# Side-chain swaps in a nanobody against a DUF3310 domain-containing protein

The starting design is a nanobody that sits against a largely helical surface of a DUF3310 domain-containing protein, mainly through CDR2 and CDR3. All structures and effects here are computational: a prediction, not an assay, decides each outcome.

Target: METIDVIKASMQGDEFRGFLKGNIFKYISRYRKKNGVEDLHKAQWYVEKLTEYEMDQQDAAIYTGNGDGGN

Starting design: QVQLVESGGGSVQAGGSLRLSCAASGNIDDIDAYGWFRQAPGKEREGVAALDTEVGFTYYADSVKGRFTVSLDNAKNTVYLQMNSLKPEDTALYYCAAGDIDDLLLLLRPSEYAYWGQGTQVTVSA

Structure prediction before any mutation:
């Protein structure tokens, strides 16, 4: 059980999006003062997680007919 | 170095409210997070609420979500914990902590914080 999966389970959808976006901005804003390319890789990882999350929401909306737009 | 001084603890009946304060001073430019932690007798220290100052993200333990609010007054370098709808289970020694936290998922992990206050006691009676 990964920590990010625990975080996702404990949050509403927009809250989890905010968490992912927050980490992306944190790493992109600080990499030159901190861990350099390592921080860019961390930002990339969170972009991939956000992409996966949004794809899952798009697929869920199609299959359930909910169509709420998933903010 | 960073110094943290908590205040605002005390005794209150269940359902009541308290507001804790934590004044930060020293070399605070290197700090990107503040956290509130608590420790009840015989238990491990646990994360309660934390705030990242770079992106403004706040994070709460499930047990206090909706009842507690963490905030920062940048002009005073003071972090607050507003505690509403208090329960006897909230009784603990409350600590303010500060650090340079690598990832937002680590905001409630005590081991990630370098600077700690002395603690302020909160007692909630039934």
């Amino acid at each position: 059980m990964e920590t990010i999966d625990v975080i996702k389970a404990s949050m509403q959808g927009d809250e989890f999006r905010g968490f992912l976006k927050g980490n992306i901005f944190k790493y992109i804003s600080r990499y030159r003062k901190k861990n350099g390319v390592e921080d860019l890789h961390k930002a990339q990882w969170y972009v991939e997680k956000l992409t996966e999350y949004e794809m899952d929401q798009q697929d869920a909306a199609i299959y359930t007919g909910n169509g709420d737009g998933g903010n | 170095q960073v110094q943290l001084v908590e205040s605002g603890g005390g005794s209150v009946q269940a359902g009541g409210s308290l507001r804790l304060s934590c004044a930060a001073s020293g070399n605070i430019d290197d700090i990107d997070a503040y956290g509130w932690f608590r420790q009840a007798p015989g238990k491990e220290r646990e994360g309660v609420a934390a705030l990242d100052t770079e992106v403004g993200f706040t994070y709460y333990a499930d047990s206090v979500k909706g009842r507690f609010t963490v905030s920062l007054d940048n002009a005073k370098n003071t972090v607050y914990l507003q505690m509403n709808s208090l329960k006897p289970e909230d009784t603990a020694l409350y600590y303010c902590a500060a650090g340079d936290i690598d990832d937002l998922l680590l905001l409630l992990r005590p081991s990630e914080y370098a600077y700690w206050g002395q603690g302020t006691q909160v007692t909630v009676s039934a």

Numbering runs sequentially along each chain, without an antibody scheme. The binder's D32, D52 and E54 converge on the target's K26, while its D100 and D102 pair with other basic residues nearby. Binder residues F57, L104 and L105 gather around the target's F19, and the binder's D103 hydrogen-bonds to the target's N23, Y27 and Y46.

## L104A

With L104A applied, binding is predicted to be reduced. The CDR3 leucine lies against the target's F19, G22, N23 and K26, and its backbone hydrogen-bonds to N23. The variant has no reliable pose, but alanine probably covers too little of this helix face.

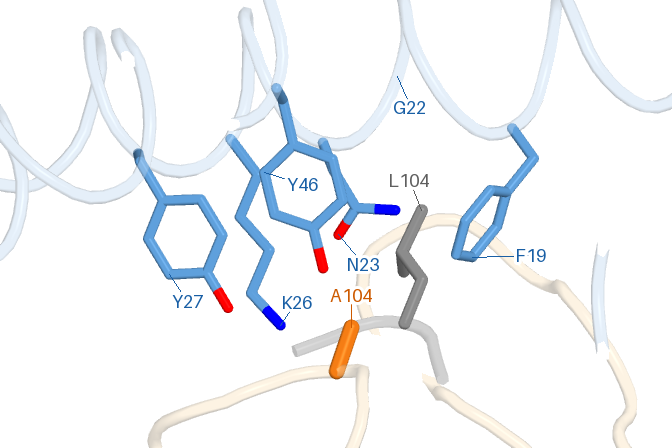
L104A beside target F19, G22, N23 and K26, with the old side chain gray, the new one orange and target residues blue. In every panel, a dashed line is a polar contact in that particular model; the text counts only contacts that most of the models share.

## L104R

Introducing L104R sharply lowers the predicted affinity. No dependable complex emerges. Arginine would bring a positive charge into a largely nonpolar contact beside the target's K26, which plausibly costs more than trimming the side chain does.

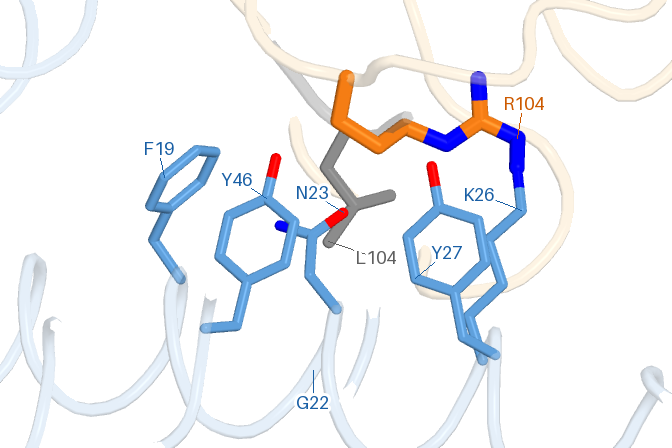
L104R with target F19, G22, N23 and K26.

## D103K

For D103K, the prediction is severely impaired binding. The CDR3 aspartate hydrogen-bonds to the target's N23, Y27 and Y46 and rests against both rings. Lysine's placement is uncertain, but it is longer and cannot accept hydrogen bonds, so it likely mismatches these donors.

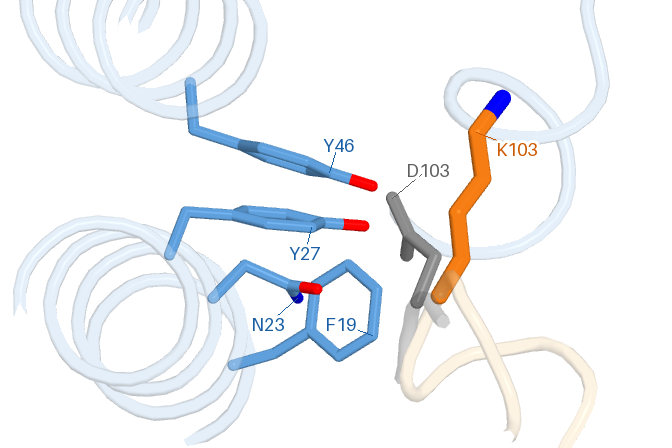
D103K with target N23, Y27 and Y46.

## I101Q

Once I101Q is adopted, the binder is expected to hold the target much more loosely, and its pose is unresolved. I101 hydrogen-bonds to the target's K26 through its backbone, which glutamine could also do, so that contact does not explain the loss. Perhaps the branched side chain helps shape CDR3.

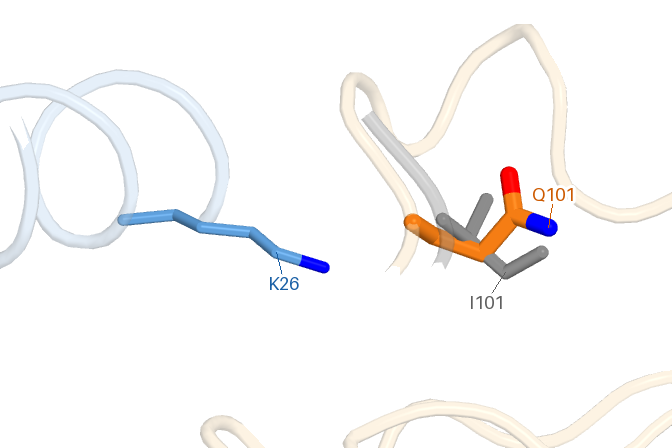
I101Q with target K26.

## D102S/L104M

With D102S/L104M applied, predicted binding falls steeply, leaving no trustworthy pose. The binder's D102 forms salt bridges with the target's R30 and K42 and hydrogen-bonds to Y27. Serine gives up that charge, while methionine puts a more flexible chain against the target's F19. Either swap could be responsible.

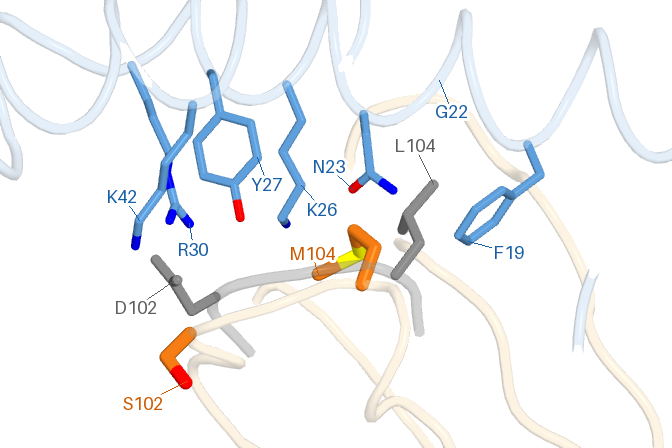
D102S/L104M laid onto the earlier design's pose, with target F19, Y27, R30 and K42.

## F57Q/D103Q

Introducing F57Q/D103Q greatly lowers the computed affinity. CDR2 loses the ring that rests on the target's F19, and CDR3 trades its compact carboxylate by Y27 and Y46 for a longer, neutral amide. Both seem costly, though this variant cannot separate them and docks ambiguously.

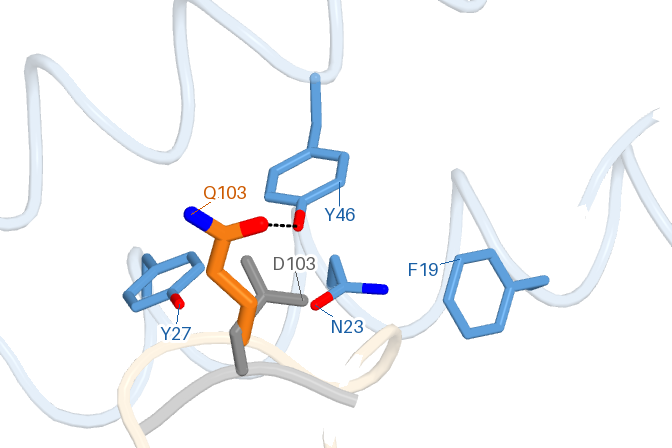
D103Q with target N23, Y27 and Y46.

## V55P

The prediction for V55P is badly impaired binding. The CDR2 valine nestles against the target's G22, F25 and K26. No clear arrangement is found with proline, which restricts the backbone and may bend the loop away from this patch.

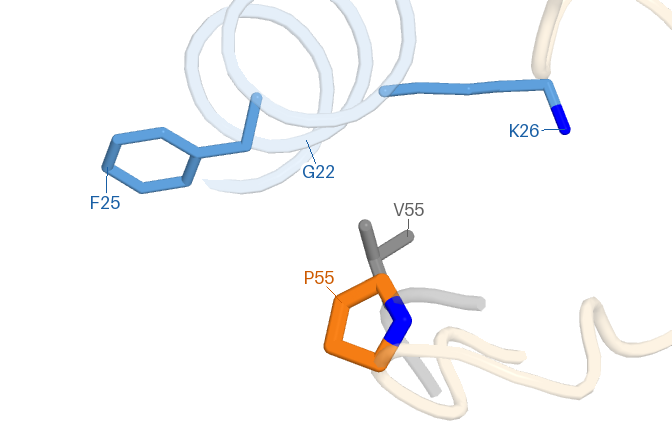
V55P laid onto the earlier design's pose, with target G22, F25 and K26.

## D52N/D102S

Carrying D52N/D102S, the binder is expected to bind far more loosely, with no settled pose. The swaps neutralize the CDR2 partner of the target's K26 and the CDR3 partner of its R30 and K42. Lost charge pairing is a reasonable explanation, but neither swap is isolated.

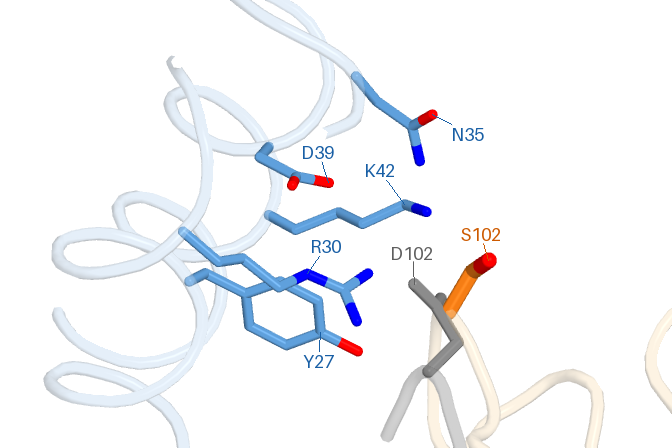
D102S with target Y27, R30 and K42.

## F57Y/L104I

With F57Y/L104I applied, binding is predicted to drop heavily. Both original residues touch the target's F19; one gains a hydroxyl and the other branches closer to the backbone. That such mild swaps leave the docking uncertain suggests a close fit, although the cost could lie with either.

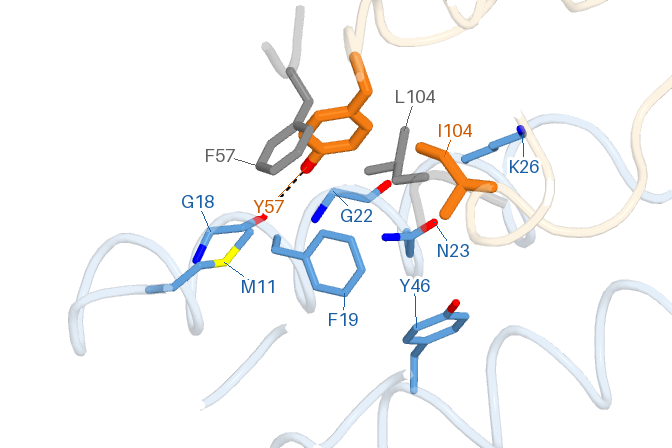
F57Y/L104I with target M11, F19, G22 and N23.

## F57W/I101Q

Introducing F57W/I101Q cuts the predicted affinity drastically, and no convincing complex forms. Tryptophan might crowd the target's F19, where phenylalanine sat. However, I101Q alone already brings a large loss, so we learn little about the bigger ring.

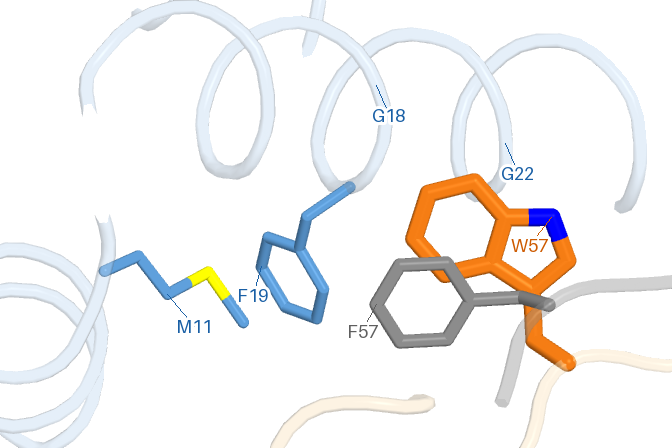
F57W with target M11, G18 and F19.

## L104S

For L104S, the computation gives impaired binding. The pose is doubtful, but small, polar serine presumably leaves the target's F19 and G22 poorly covered, as alanine would. Keeping a backbone able to bond with N23 appears insufficient.

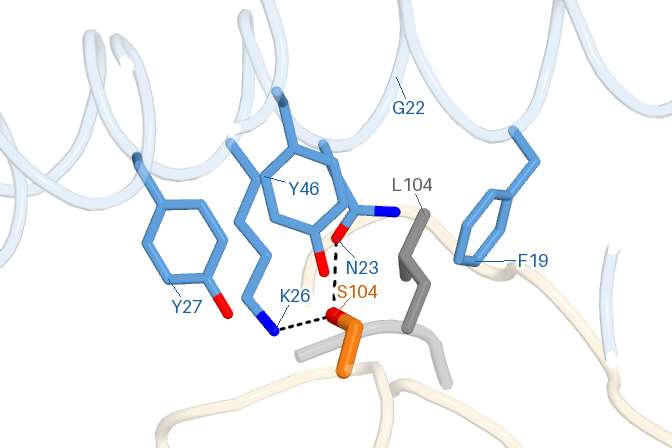
L104S with target F19, G22, N23 and K26.

## D100G/L105V

Once D100G/L105V is in place, the binder is predicted to bind more loosely. Glycine removes the charge paired with the target's K34 and may loosen CDR3, while valine shortens a side chain that reaches F19. The geometry is unreliable, and their shares of the loss are unknown.

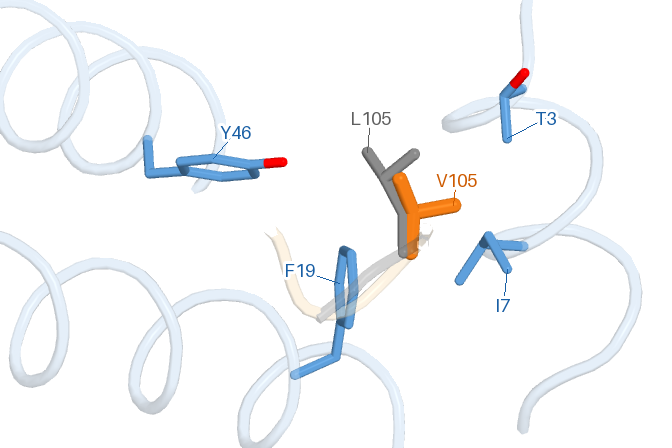
L105V laid onto the earlier design's pose, with target T3, I7 and F19.

## E54D

With E54D applied, predicted binding is about maintained. The shorter CDR2 acid keeps the salt bridge to the target's K26, adds one to R30 and lies against both. Elsewhere, the binder's D102 loses its bridge to R30 and I101 its bond to K26, while Y59 gains contact with the target's F19. The rearrangements seem to cancel, and the starting design remains the running best.

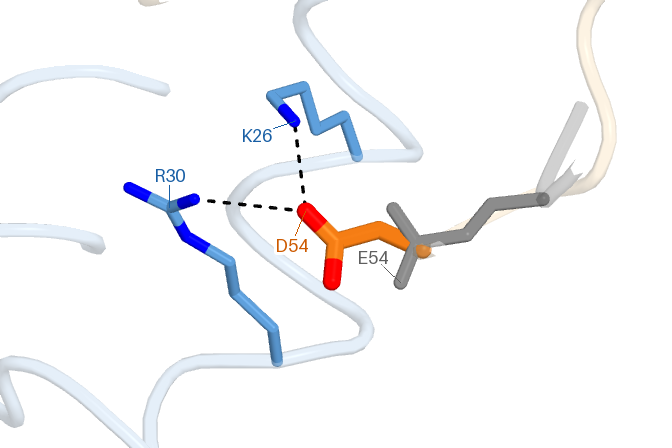
E54D with target K26 and R30.

## D100Y/L104F

Introducing D100Y/L104F lowers the modelled affinity. Tyrosine cannot replace the salt bridge to the target's K34, and phenylalanine brings a rigid ring to leucine's place over G22. Neither can be positioned with confidence or blamed from this pair alone.

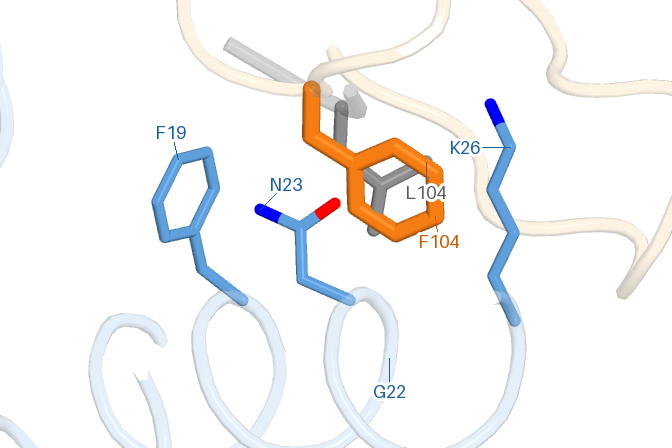
L104F, from D100Y/L104F, with target F19, G22, N23 and K26.

## L104F

The prediction for L104F alone is impaired binding, again without a firm pose. This swap is therefore enough for a loss like the preceding one. The patch between the target's F19 and K26 apparently selects for leucine's shape as well as its hydrophobicity.

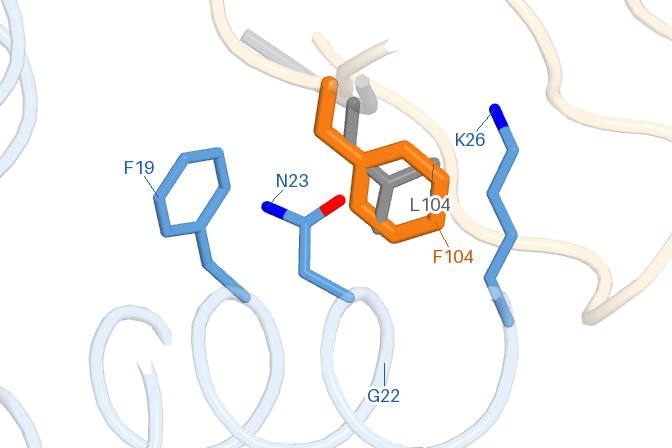
L104F with target F19, G22, N23 and K26.

## D32S

Once D32S is adopted, the binder is predicted to bind more tightly. The CDR1 aspartate bridges to the target's K26 and R30, whereas serine only grazes K26 and K34. Meanwhile, the binder's E54 gains a salt bridge to K34, and its Y59 settles against F19.

Several binder acids compete for this basic patch, so removing one may ease their mutual repulsion and let the others sit better. D32S is carried forward as the running best.

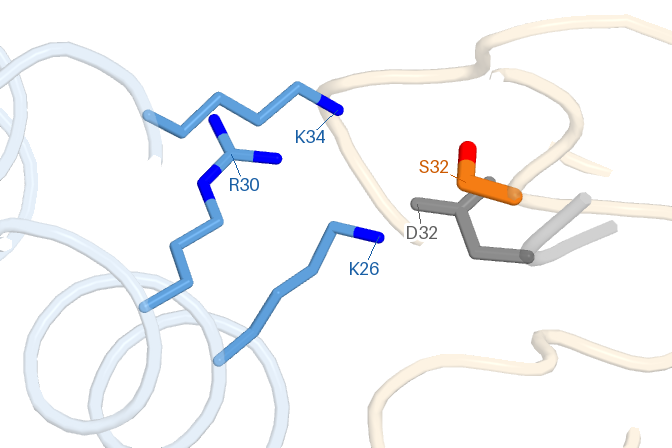
D32S with target K26, R30 and K34.

## E54L/L105I

With E54L/L105I added to the running best, predicted binding is greatly enhanced. The binder's E54 had bridged to the target's K26, R30 and K34. Leucine instead lies against F25, K26 and R30, probably using the ring and the aliphatic stems of the basic residues as one nonpolar surface.

In CDR3, I105 keeps leucine's contacts with the target's I7 and F19 and also reaches E2 and T3. The binder's F57 gains contact with M11, although its Y59 leaves F19. Broader packing plausibly outweighs the lost salt bridges, but neither swap can take the credit alone. Both join D32S in the running best.

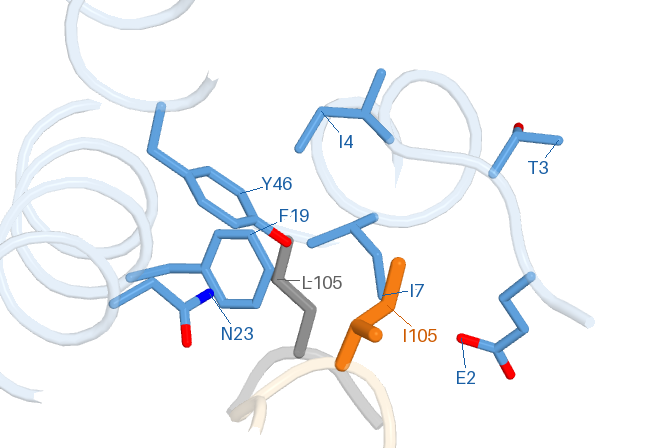
L105I with target E2, T3, I7 and F19.

## I105P

Introducing I105P into the running best lowers predicted affinity dramatically. Isoleucine spans the target's E2, T3, I7 and F19. Proline yields no credible pose; it probably reaches less of that surface and distorts the backbone next to the binder's L104.

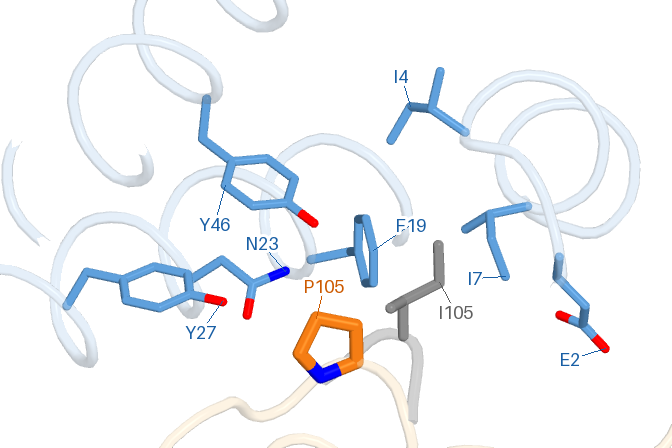
I105P laid onto the earlier design's pose, with target E2, I4, I7 and F19.

## The resulting design

The best design overall is D32S/E54L/L105I, with a confidently modelled interface and far stronger predicted binding than the start.

Final design: QVQLVESGGGSVQAGGSLRLSCAASGNIDDISAYGWFRQAPGKEREGVAALDTLVGFTYYADSVKGRFTVSLDNAKNTVYLQMNSLKPEDTALYYCAAGDIDDLILLLRPSEYAYWGQGTQVTVSA

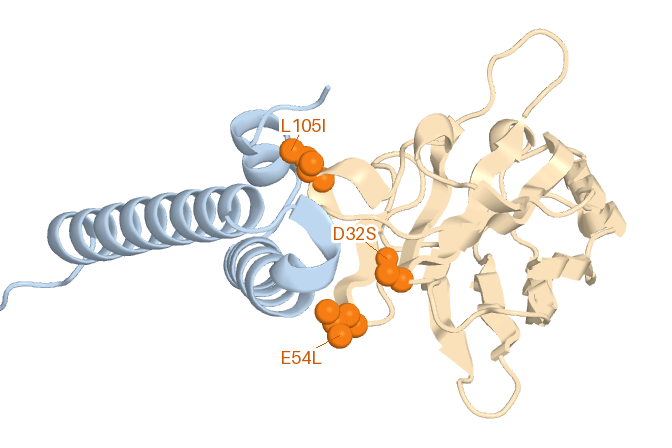
The whole final complex, target pale blue and binder pale orange, with side chains that differ from the start as orange spheres.

## What this target wants

The predictions favor close nonpolar packing around the target's F19 and along the helix to K26. Binder L104 is central: smaller, polar, charged and aromatic replacements all fare worse. F57 and I105 flank it, while V55 and L54 cover the target's F25. The support for L54 and I105 is joint, and F57 is only ever changed in pairs.

They also favor selectively placed acids. In the final model, the binder's D103 hydrogen-bonds to the target's N23, Y27 and Y46, its D52 pairs with K26, and its D100 and D102 pair with R30 and K34. Of these, only D103 is tested alone. More salt bridges are not automatically better, since serine outperforms aspartate at binder position 32.

The computed results argue against positive charge at binder positions 103 and 104, proline at 55 or 105, and glutamine in place of I101.